# Antibody recognition of TsaE

The target was the tRNA threonylcarbamoyladenosine biosynthesis protein TsaE from Bacillota.

Target sequence: MIVETWRPEETYELGKKMGEGAEPGQIVCLNGDLGVGKTVFTQGFAAGLGIIEPVNSPTFTIIQQYEEGRLPLYHFDVYRIGDVSEMEEIGYEDCFFGEGVCLIEWPGLIEEILPEQVTEVIIEKDLEKGVDYRRIQVEERG

Starting heavy and light variable domains, each numbered sequentially: VH: EVQLQQSGPELVQPGASVKISCKTSGYSFTYSESHWVKQSHGKSLEWIGGIFPLNDETSYKQSFKDKATLTVDKSSSTAYMELNSLTSEDSAVYYCATEVLGYWGQGTLVTVSA VL: DILLTQSPAILSVSPGERVSFSCRASQSVRRDLHWFQQRINGSPRLLIEYATKRISGIPSRFSGSGSGTDFTLTINSVESEDIADYYCQQVDPHYYTFGSGTKLEIK

Predicted complex (target, then binder):
Amino acid sequence: MIVETWRPEETYELGKKMGEGAEPGQIVCLNGDLGVGKTVFTQGFAAGLGIIEPVNSPTFTIIQQYEEGRLPLYHFDVYRIGDVSEMEEIGYEDCFFGEGVCLIEWPGLIEEILPEQVTEVIIEKDLEKGVDYRRIQVEERG
Amino acid sequence: EVQLQQSGPELVQPGASVKISCKTSGYSFTYSESHWVKQSHGKSLEWIGGIFPLNDETSYKQSFKDKATLTVDKSSSTAYMELNSLTSEDSAVYYCATEVLGYWGQGTLVTVSA
Amino acid sequence: DILLTQSPAILSVSPGERVSFSCRASQSVRRDLHWFQQRINGSPRLLIEYATKRISGIPSRFSGSGSGTDFTLTINSVESEDIADYYCQQVDPHYYTFGSGTKLEIK
Repeated sequence: MIVETWRPEETYELGKKMGEGAEPGQIVCLNGDLGVGKTVFTQGFAAGLGIIEPVNSPTFTIIQQYEEGRLPLYHFDVYRIGDVSEMEEIGYEDCFFGEGVCLIEWPGLIEEILPEQVTEVIIEKDLEKGVDYRRIQVEERG
Repeated sequence: EVQLQQSGPELVQPGASVKISCKTSGYSFTYSESHWVKQSHGKSLEWIGGIFPLNDETSYKQSFKDKATLTVDKSSSTAYMELNSLTSEDSAVYYCATEVLGYWGQGTLVTVSA
Repeated sequence: DILLTQSPAILSVSPGERVSFSCRASQSVRRDLHWFQQRINGSPRLLIEYATKRISGIPSRFSGSGSGTDFTLTINSVESEDIADYYCQQVDPHYYTFGSGTKLEIK
């Protein structure tokens, strides 16, 4: 499906609805350039799971885990990964194939280890429509 | 139309502090990072740091961590940068800019007199 | 720390000539590199984002190319209004780095 948002609060609310509906074992792949609103979506998603504490991208640690909500949240940021084998060292399989929810930023950098079934979220800007406008695609893959 | 209006020029003494404002309009300030950039006389641009108003998360270039403090006032859509312990090396034009530096303020000249 | 090296420091060309600006990163930045123009007494202006994406309103004579460590900004046919300093900038989730700049002069 395609969702157009005209204010970041709408992007937050989309994330929240998806977090409220998230199921055990779900893997959400979050695609978009820097500054498109991945952080806004992520904070909404975490709020939808009932996570109250701040959720920040774990760019240097690769993974951050949150147990506060109705499901464990495994938040990945693979931006700084140099080689996919680094994912083995953090034990990604326990997260991908566990009972929690994975939210993965920059999933294209680890495409070869992603499961066949994932939810893809693609956030794009279009400055012709305004600085706050986003086009968000949500597709099930697999 | 996105606008970033910075406070006016500052003439300050060595050792003092200065606080520069950047009042914004035309976009969602709370959900967009604000960034600060230094440009010394006739020289290249140097990123200072950024702040995300939604959660007050900041990042700084290492050389500015003890020099600059970034804050925001979400109710007025205004970003602030405070520079402390000023020396002549801090004399420069300082810019605020939006996320990914897409839009820029007009610049604020800071002159530290000897 | 990423270092961005721009060369040459000064380009002098005649109107209508094709000119290219070079930016080299000390390590791969993939395509997370932007180009800026700064005219005299002006604020920087974003020209190209993500190596190749021209910003709306920027003349089509400007184009960007490259990925990884080597990047090029090209002006197909230089006009007098293009007299400015040009900067490359690396965009990272936690910090930004600027190159030293290249000054464009018109003979």

All structures and binding outcomes here were predicted by computation, not measured.

## CDR-H1, CDR-H2 and the CDR-L3 turn

The first design changed heavy Ser28 to Gly and heavy Leu54 to Tyr. The serine had packed against target Pro8, while the leucine only grazed target Gln43. The variant was modelled as a poorer binder than the starting template. Tyr54 settled against Gln43, but Gly28 lost Pro8, keeping only a backbone hydrogen bond to target Asp132. Heavy Tyr103 also left target Val131, so lost packing may have outweighed the gain.

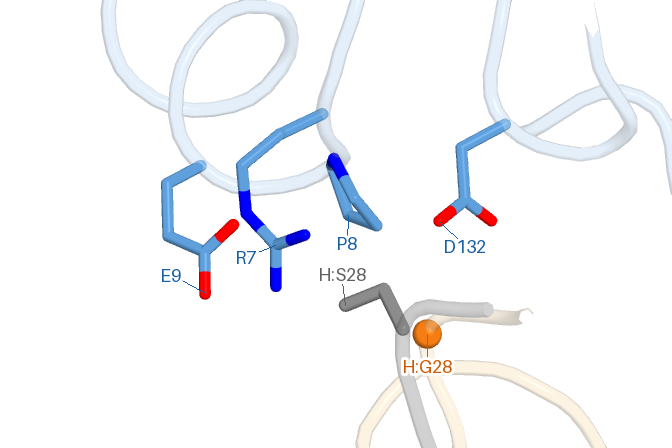
Heavy Ser28 to Gly near target Pro8 and Asp132, with the old side chain gray, the new orange and target residues blue. Throughout, dashed lines are the polar contacts of just the one model drawn; a bond that most other predictions lack is treated as absent in the text.

Light Pro93, which rested on target Leu34, Thr59 and Tyr79, was changed to Ile. Predicted binding fell sharply. Isoleucine missed Tyr79, and the backbone of light Val91 lost its hydrogen bond to that residue. Proline's ring restricts the backbone and probably held this loop in shape.

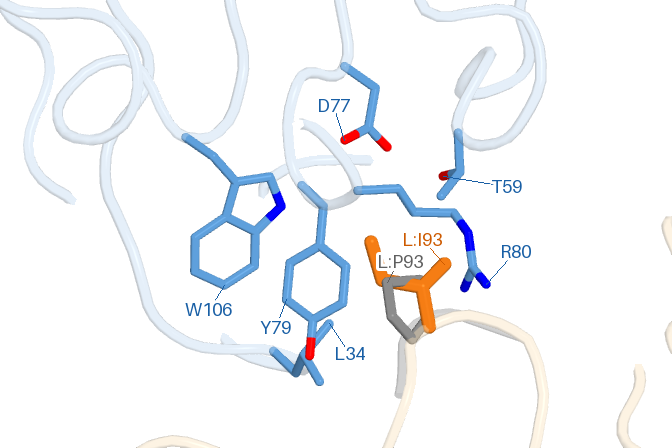
Light Pro93 to Ile near target Leu34, Thr59 and Tyr79.

## The third loops and their surroundings

Heavy Glu99 to Ile was paired with light Tyr96 to Phe. The glutamate had lain against target Gly35, and the tyrosine had no stable contact. What followed was a predicted enhancement, and this design became the template. Ile99 packed on target Val131, Phe96 reached target Leu34, and heavy Asn55 gained a hydrogen bond to target Asn56. Both substitutions plausibly suited their nonpolar partners, though their contributions were not separated.

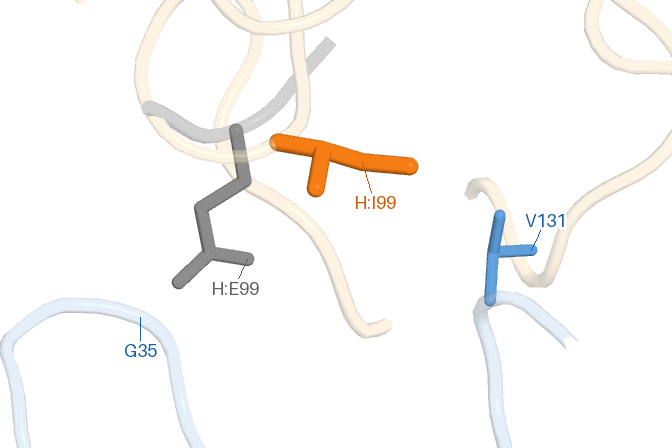
Heavy Glu99 to Ile near target Gly35 and Val131.

Light Pro93 to Ile was next combined with light His94 to Ser. The proline had touched target Leu34 and Tyr79; the histidine had packed on target Thr59 and Phe60 and hydrogen-bonded to Thr59. The pair seemed to diminish computed affinity. Ile93 added contacts with target Thr59 and Trp106, while Ser94 kept Phe60 and traded Thr59 for a hydrogen bond to target Arg80. The extra contacts apparently could not replace what the two rings had supplied.

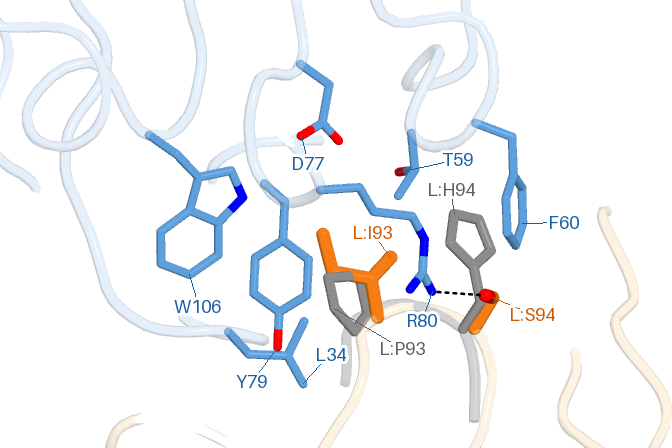
Light Pro93 to Ile and His94 to Ser near target Thr59, Phe60, Arg80 and Trp106.

Another design changed heavy Tyr27 to Lys and heavy Ser28 to Asn. The tyrosine had brushed target Val131 and Asp132, and the serine had packed on target Pro8 and hydrogen-bonded to Asp132. The predicted result was a large loss relative to the template. The complex could not be modelled reliably, so contacts offered no explanation.

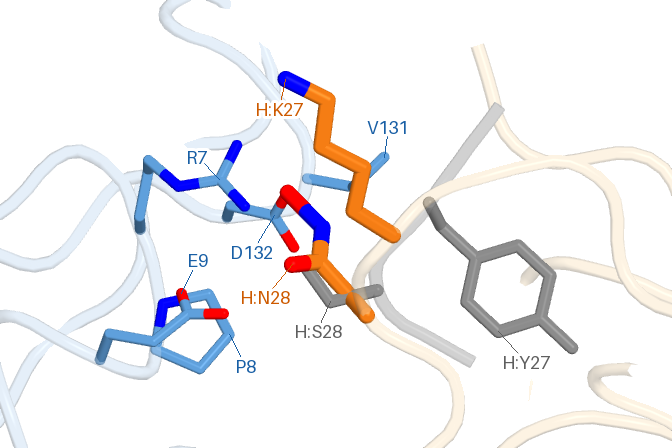
Heavy Tyr27 to Lys and Ser28 to Asn near target Pro8, Val131 and Asp132.

Heavy Thr58 to Ile and heavy Gly102 to Leu replaced two residues without lasting target contacts. Together they strengthened predicted binding and were carried into the template. Ile58 still had no steady partner, but Leu102 reached target Leu127. Heavy Leu54 also settled on target Val40 and Gln43, and light Pro93 on target Thr59. Added hydrophobic packing was a likely reason, although neither substitution was tested alone.

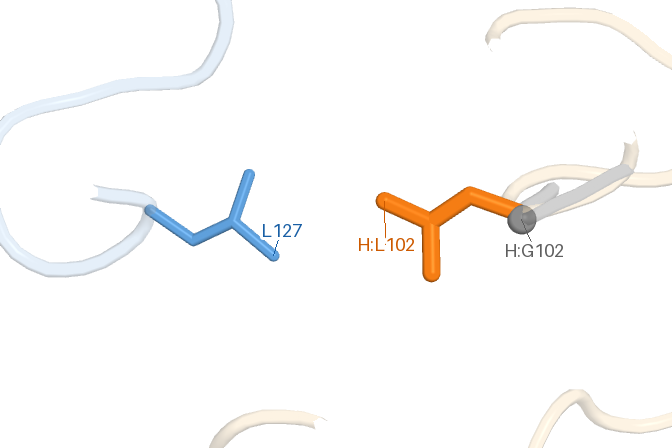
Heavy Gly102 to Leu beside target Leu127.

## Around target Leu34 and Tyr79

Heavy Val100 to Leu was tried with light Pro93 to Ile. Both original residues had touched target Leu34, and the proline also met target Thr59 and Tyr79. The variant was predicted to be a much poorer binder. Both replacements kept those partners, but light Phe96 left Leu34 and light Lys53 lost its salt bridge to target Asp33. The bulkier side chains may have displaced their neighbours.

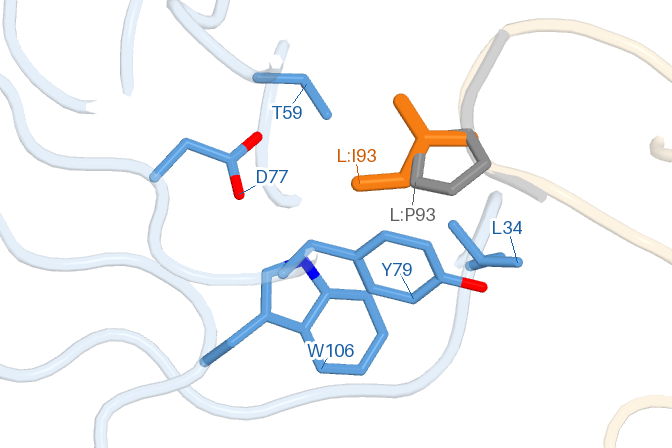
Light Pro93 to Ile near target Leu34, Thr59, Tyr79 and Trp106.

Light Tyr50 and light Pro93 were both changed to Gly. The tyrosine had packed on target Asp33 and hydrogen-bonded to the backbone of target Leu34; the proline had covered target Leu34, Thr59 and Tyr79. In the model, binding appeared severely compromised. Gly50 held no contact and Gly93 only skimmed the proline's partners. Light His94 and Phe96 also lost their packing, although light Tyr95 reached target Phe60. Two glycines probably removed both contact surface and rigidity.

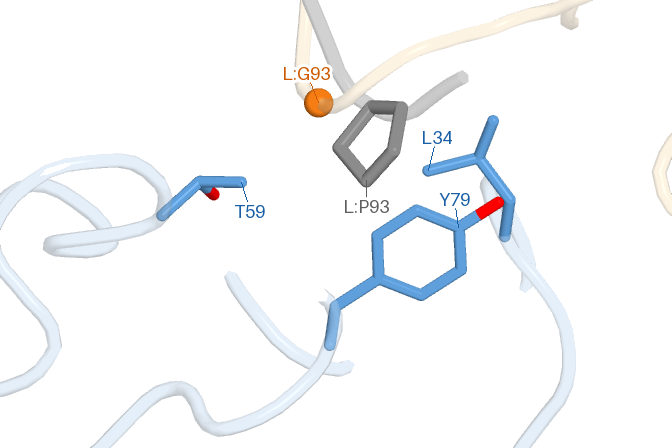
Light Pro93 to Gly near target Leu34, Thr59 and Tyr79.

Light Asp92, which formed a salt bridge with target Arg80, was changed to Pro. There was essentially no net effect on predicted binding, and the template was retained. Pro92 packed on target Tyr79, perhaps offsetting the loss of the salt bridge, of light Val91's hydrogen bond and of some packing by light Pro93 and His94.

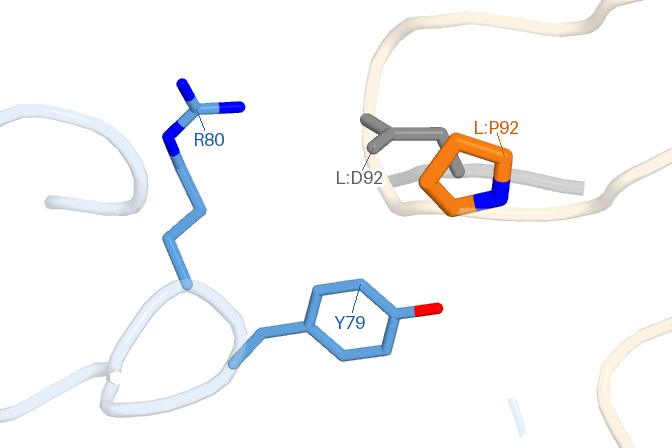
Light Asp92 to Pro near target Tyr79 and Arg80.

Light Arg30 to Glu replaced a residue that hydrogen-bonded to the backbone of target Tyr79 and lay against target Leu109. This seemed to lower modelled affinity. Glutamate lost the bond and scarcely reached Leu109, probably because it is shorter and cannot donate a hydrogen bond to a backbone carbonyl.

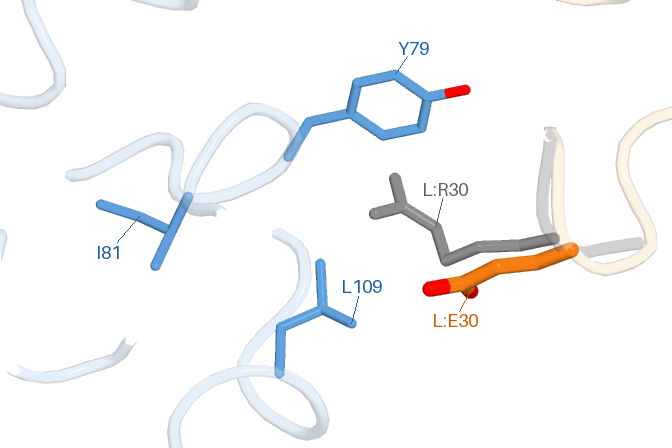
Light Arg30 to Glu near target Tyr79, Ile81 and Leu109.

Light Tyr50 to Ala removed the side chain lying against target Asp33 and the backbone of target Leu34. The computed result was a loss relative to the template. Alanine made no stable contact, and light Phe96 again left Leu34. With Pro93 intact this time, the result suggested that the tyrosine mattered in its own right.

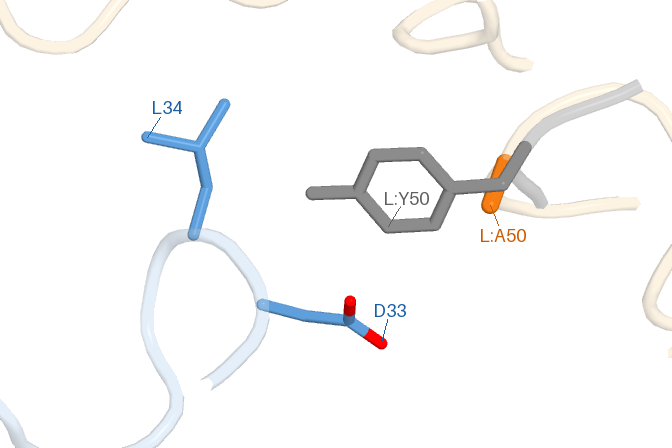
Light Tyr50 to Ala near target Asp33 and Leu34.

Heavy Tyr103 to Phe accompanied light Asp32 to Arg. The tyrosine had just grazed target Val131, and the aspartate had hydrogen-bonded to target Tyr79. The substitutions weakened predicted binding. Phe103 packed on Val131 and Arg32 on Tyr79, but the hydrogen bonds to Tyr79 from light positions 30 and 32 both vanished. Placing a second arginine near light Arg30 may have disrupted this polar network.

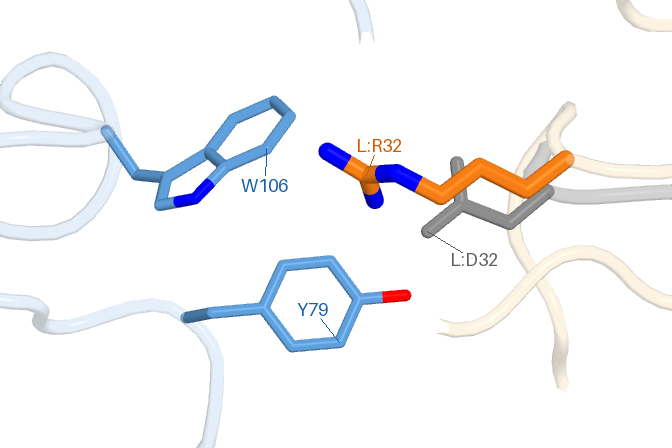
Light Asp32 to Arg near target Tyr79 and Trp106.

## CDR-H2 and CDR-L3

Heavy Phe52 to Tyr was combined with light Val91 to Gln. The phenylalanine had packed on target Thr39, and the valine's backbone had hydrogen-bonded to target Tyr79. The variant behaved as a weaker binder in the prediction. Both contacts survived and Gln91 added target Leu34, but heavy Leu54 lost target Val40 and Gln43. A shift in CDR-H2 was a possible cause, attributable to neither substitution alone.

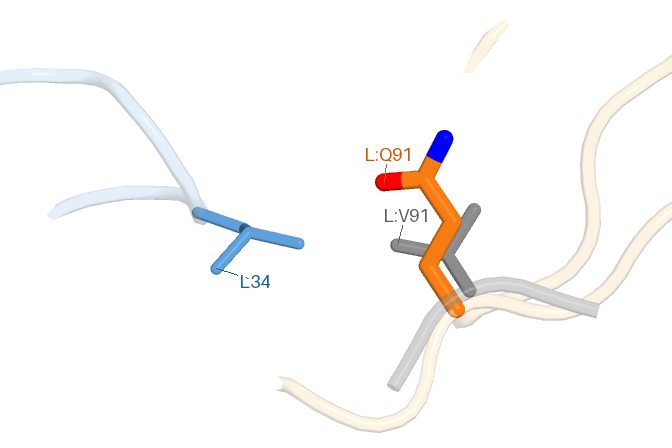
Light Val91 to Gln beside target Leu34.

Heavy Leu54, resting on target Val40 and Gln43, was changed to Phe. This appeared to boost modelled binding, and the design became the template. The ring kept both partners and added target Tyr12 and Thr39. Its broader face probably covered these helical residues better, outweighing lost packing of heavy Glu57 on target Asn56 and light Pro93 on target Thr59. The earlier tyrosine here had reached only Gln43, but in another template and alongside a second substitution.

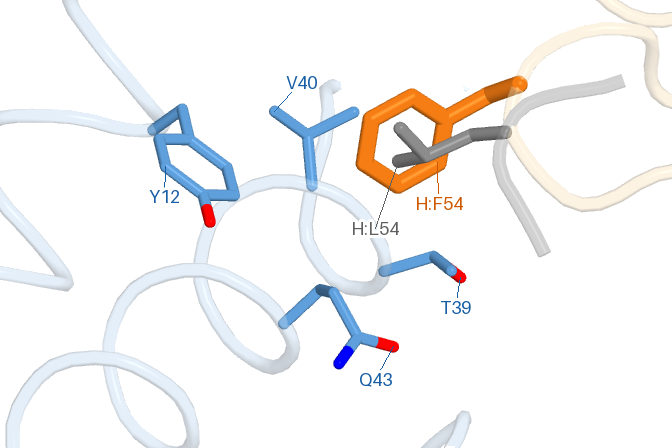
Heavy Leu54 to Phe near target Tyr12, Thr39, Val40 and Gln43.

Light Pro93, now packing only on target Tyr79, was changed to Ala. What followed was a predicted impairment. Alanine kept that contact, but light His94 lost its hydrogen bond and packing with target Thr59. This again suggested that proline served to position its neighbours.

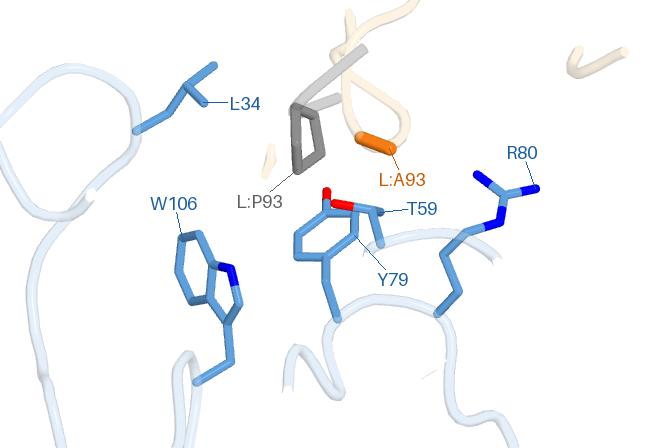
Light Pro93 to Ala near target Thr59 and Tyr79.

## The assembled interface

The best design carried heavy Leu54 to Phe, Thr58 to Ile, Glu99 to Ile and Gly102 to Leu, with light Tyr96 to Phe. Its interface was modelled with confidence, and it was predicted to bind far better than the starting antibody.

Final sequences: VH: EVQLQQSGPELVQPGASVKISCKTSGYSFTYSESHWVKQSHGKSLEWIGGIFPFNDEISYKQSFKDKATLTVDKSSSTAYMELNSLTSEDSAVYYCATIVLLYWGQGTLVTVSA VL: DILLTQSPAILSVSPGERVSFSCRASQSVRRDLHWFQQRINGSPRLLIEYATKRISGIPSRFSGSGSGTDFTLTINSVESEDIADYYCQQVDPHYFTFGSGTKLEIK

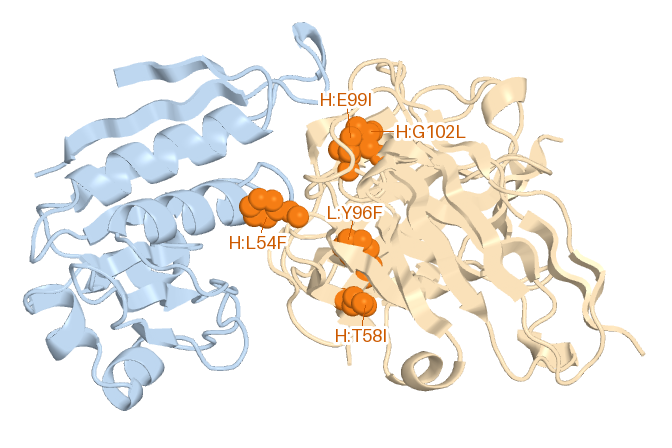
The final complex, with the target pale blue, the binder pale orange and side chains that differ from the start as orange spheres.

The predictions favored nonpolar side chains around a preserved polar network. Phenylalanine at heavy 54 suited the target surface formed by Tyr12, Thr39, Val40 and Gln43. Aliphatic residues at heavy 99 and 102 met target Val131 and Leu127, while heavy Val100 and light Phe96 met target Leu34. Of these, only Phe54 was shown to help on its own.

The favored light chain kept Arg30 and Asp32 for hydrogen bonds to target Tyr79, Tyr50 against target Asp33 and Leu34, and Pro93 to shape the loop presenting His94. Light position 92 tolerated trading its salt bridge for packing. The predictions argued against replacing light Pro93, truncating light Tyr50 or reversing the charge at light 30. Less certainly, because these changes came in pairs, they also argued against a positive charge at light 32 or altering heavy Ser28.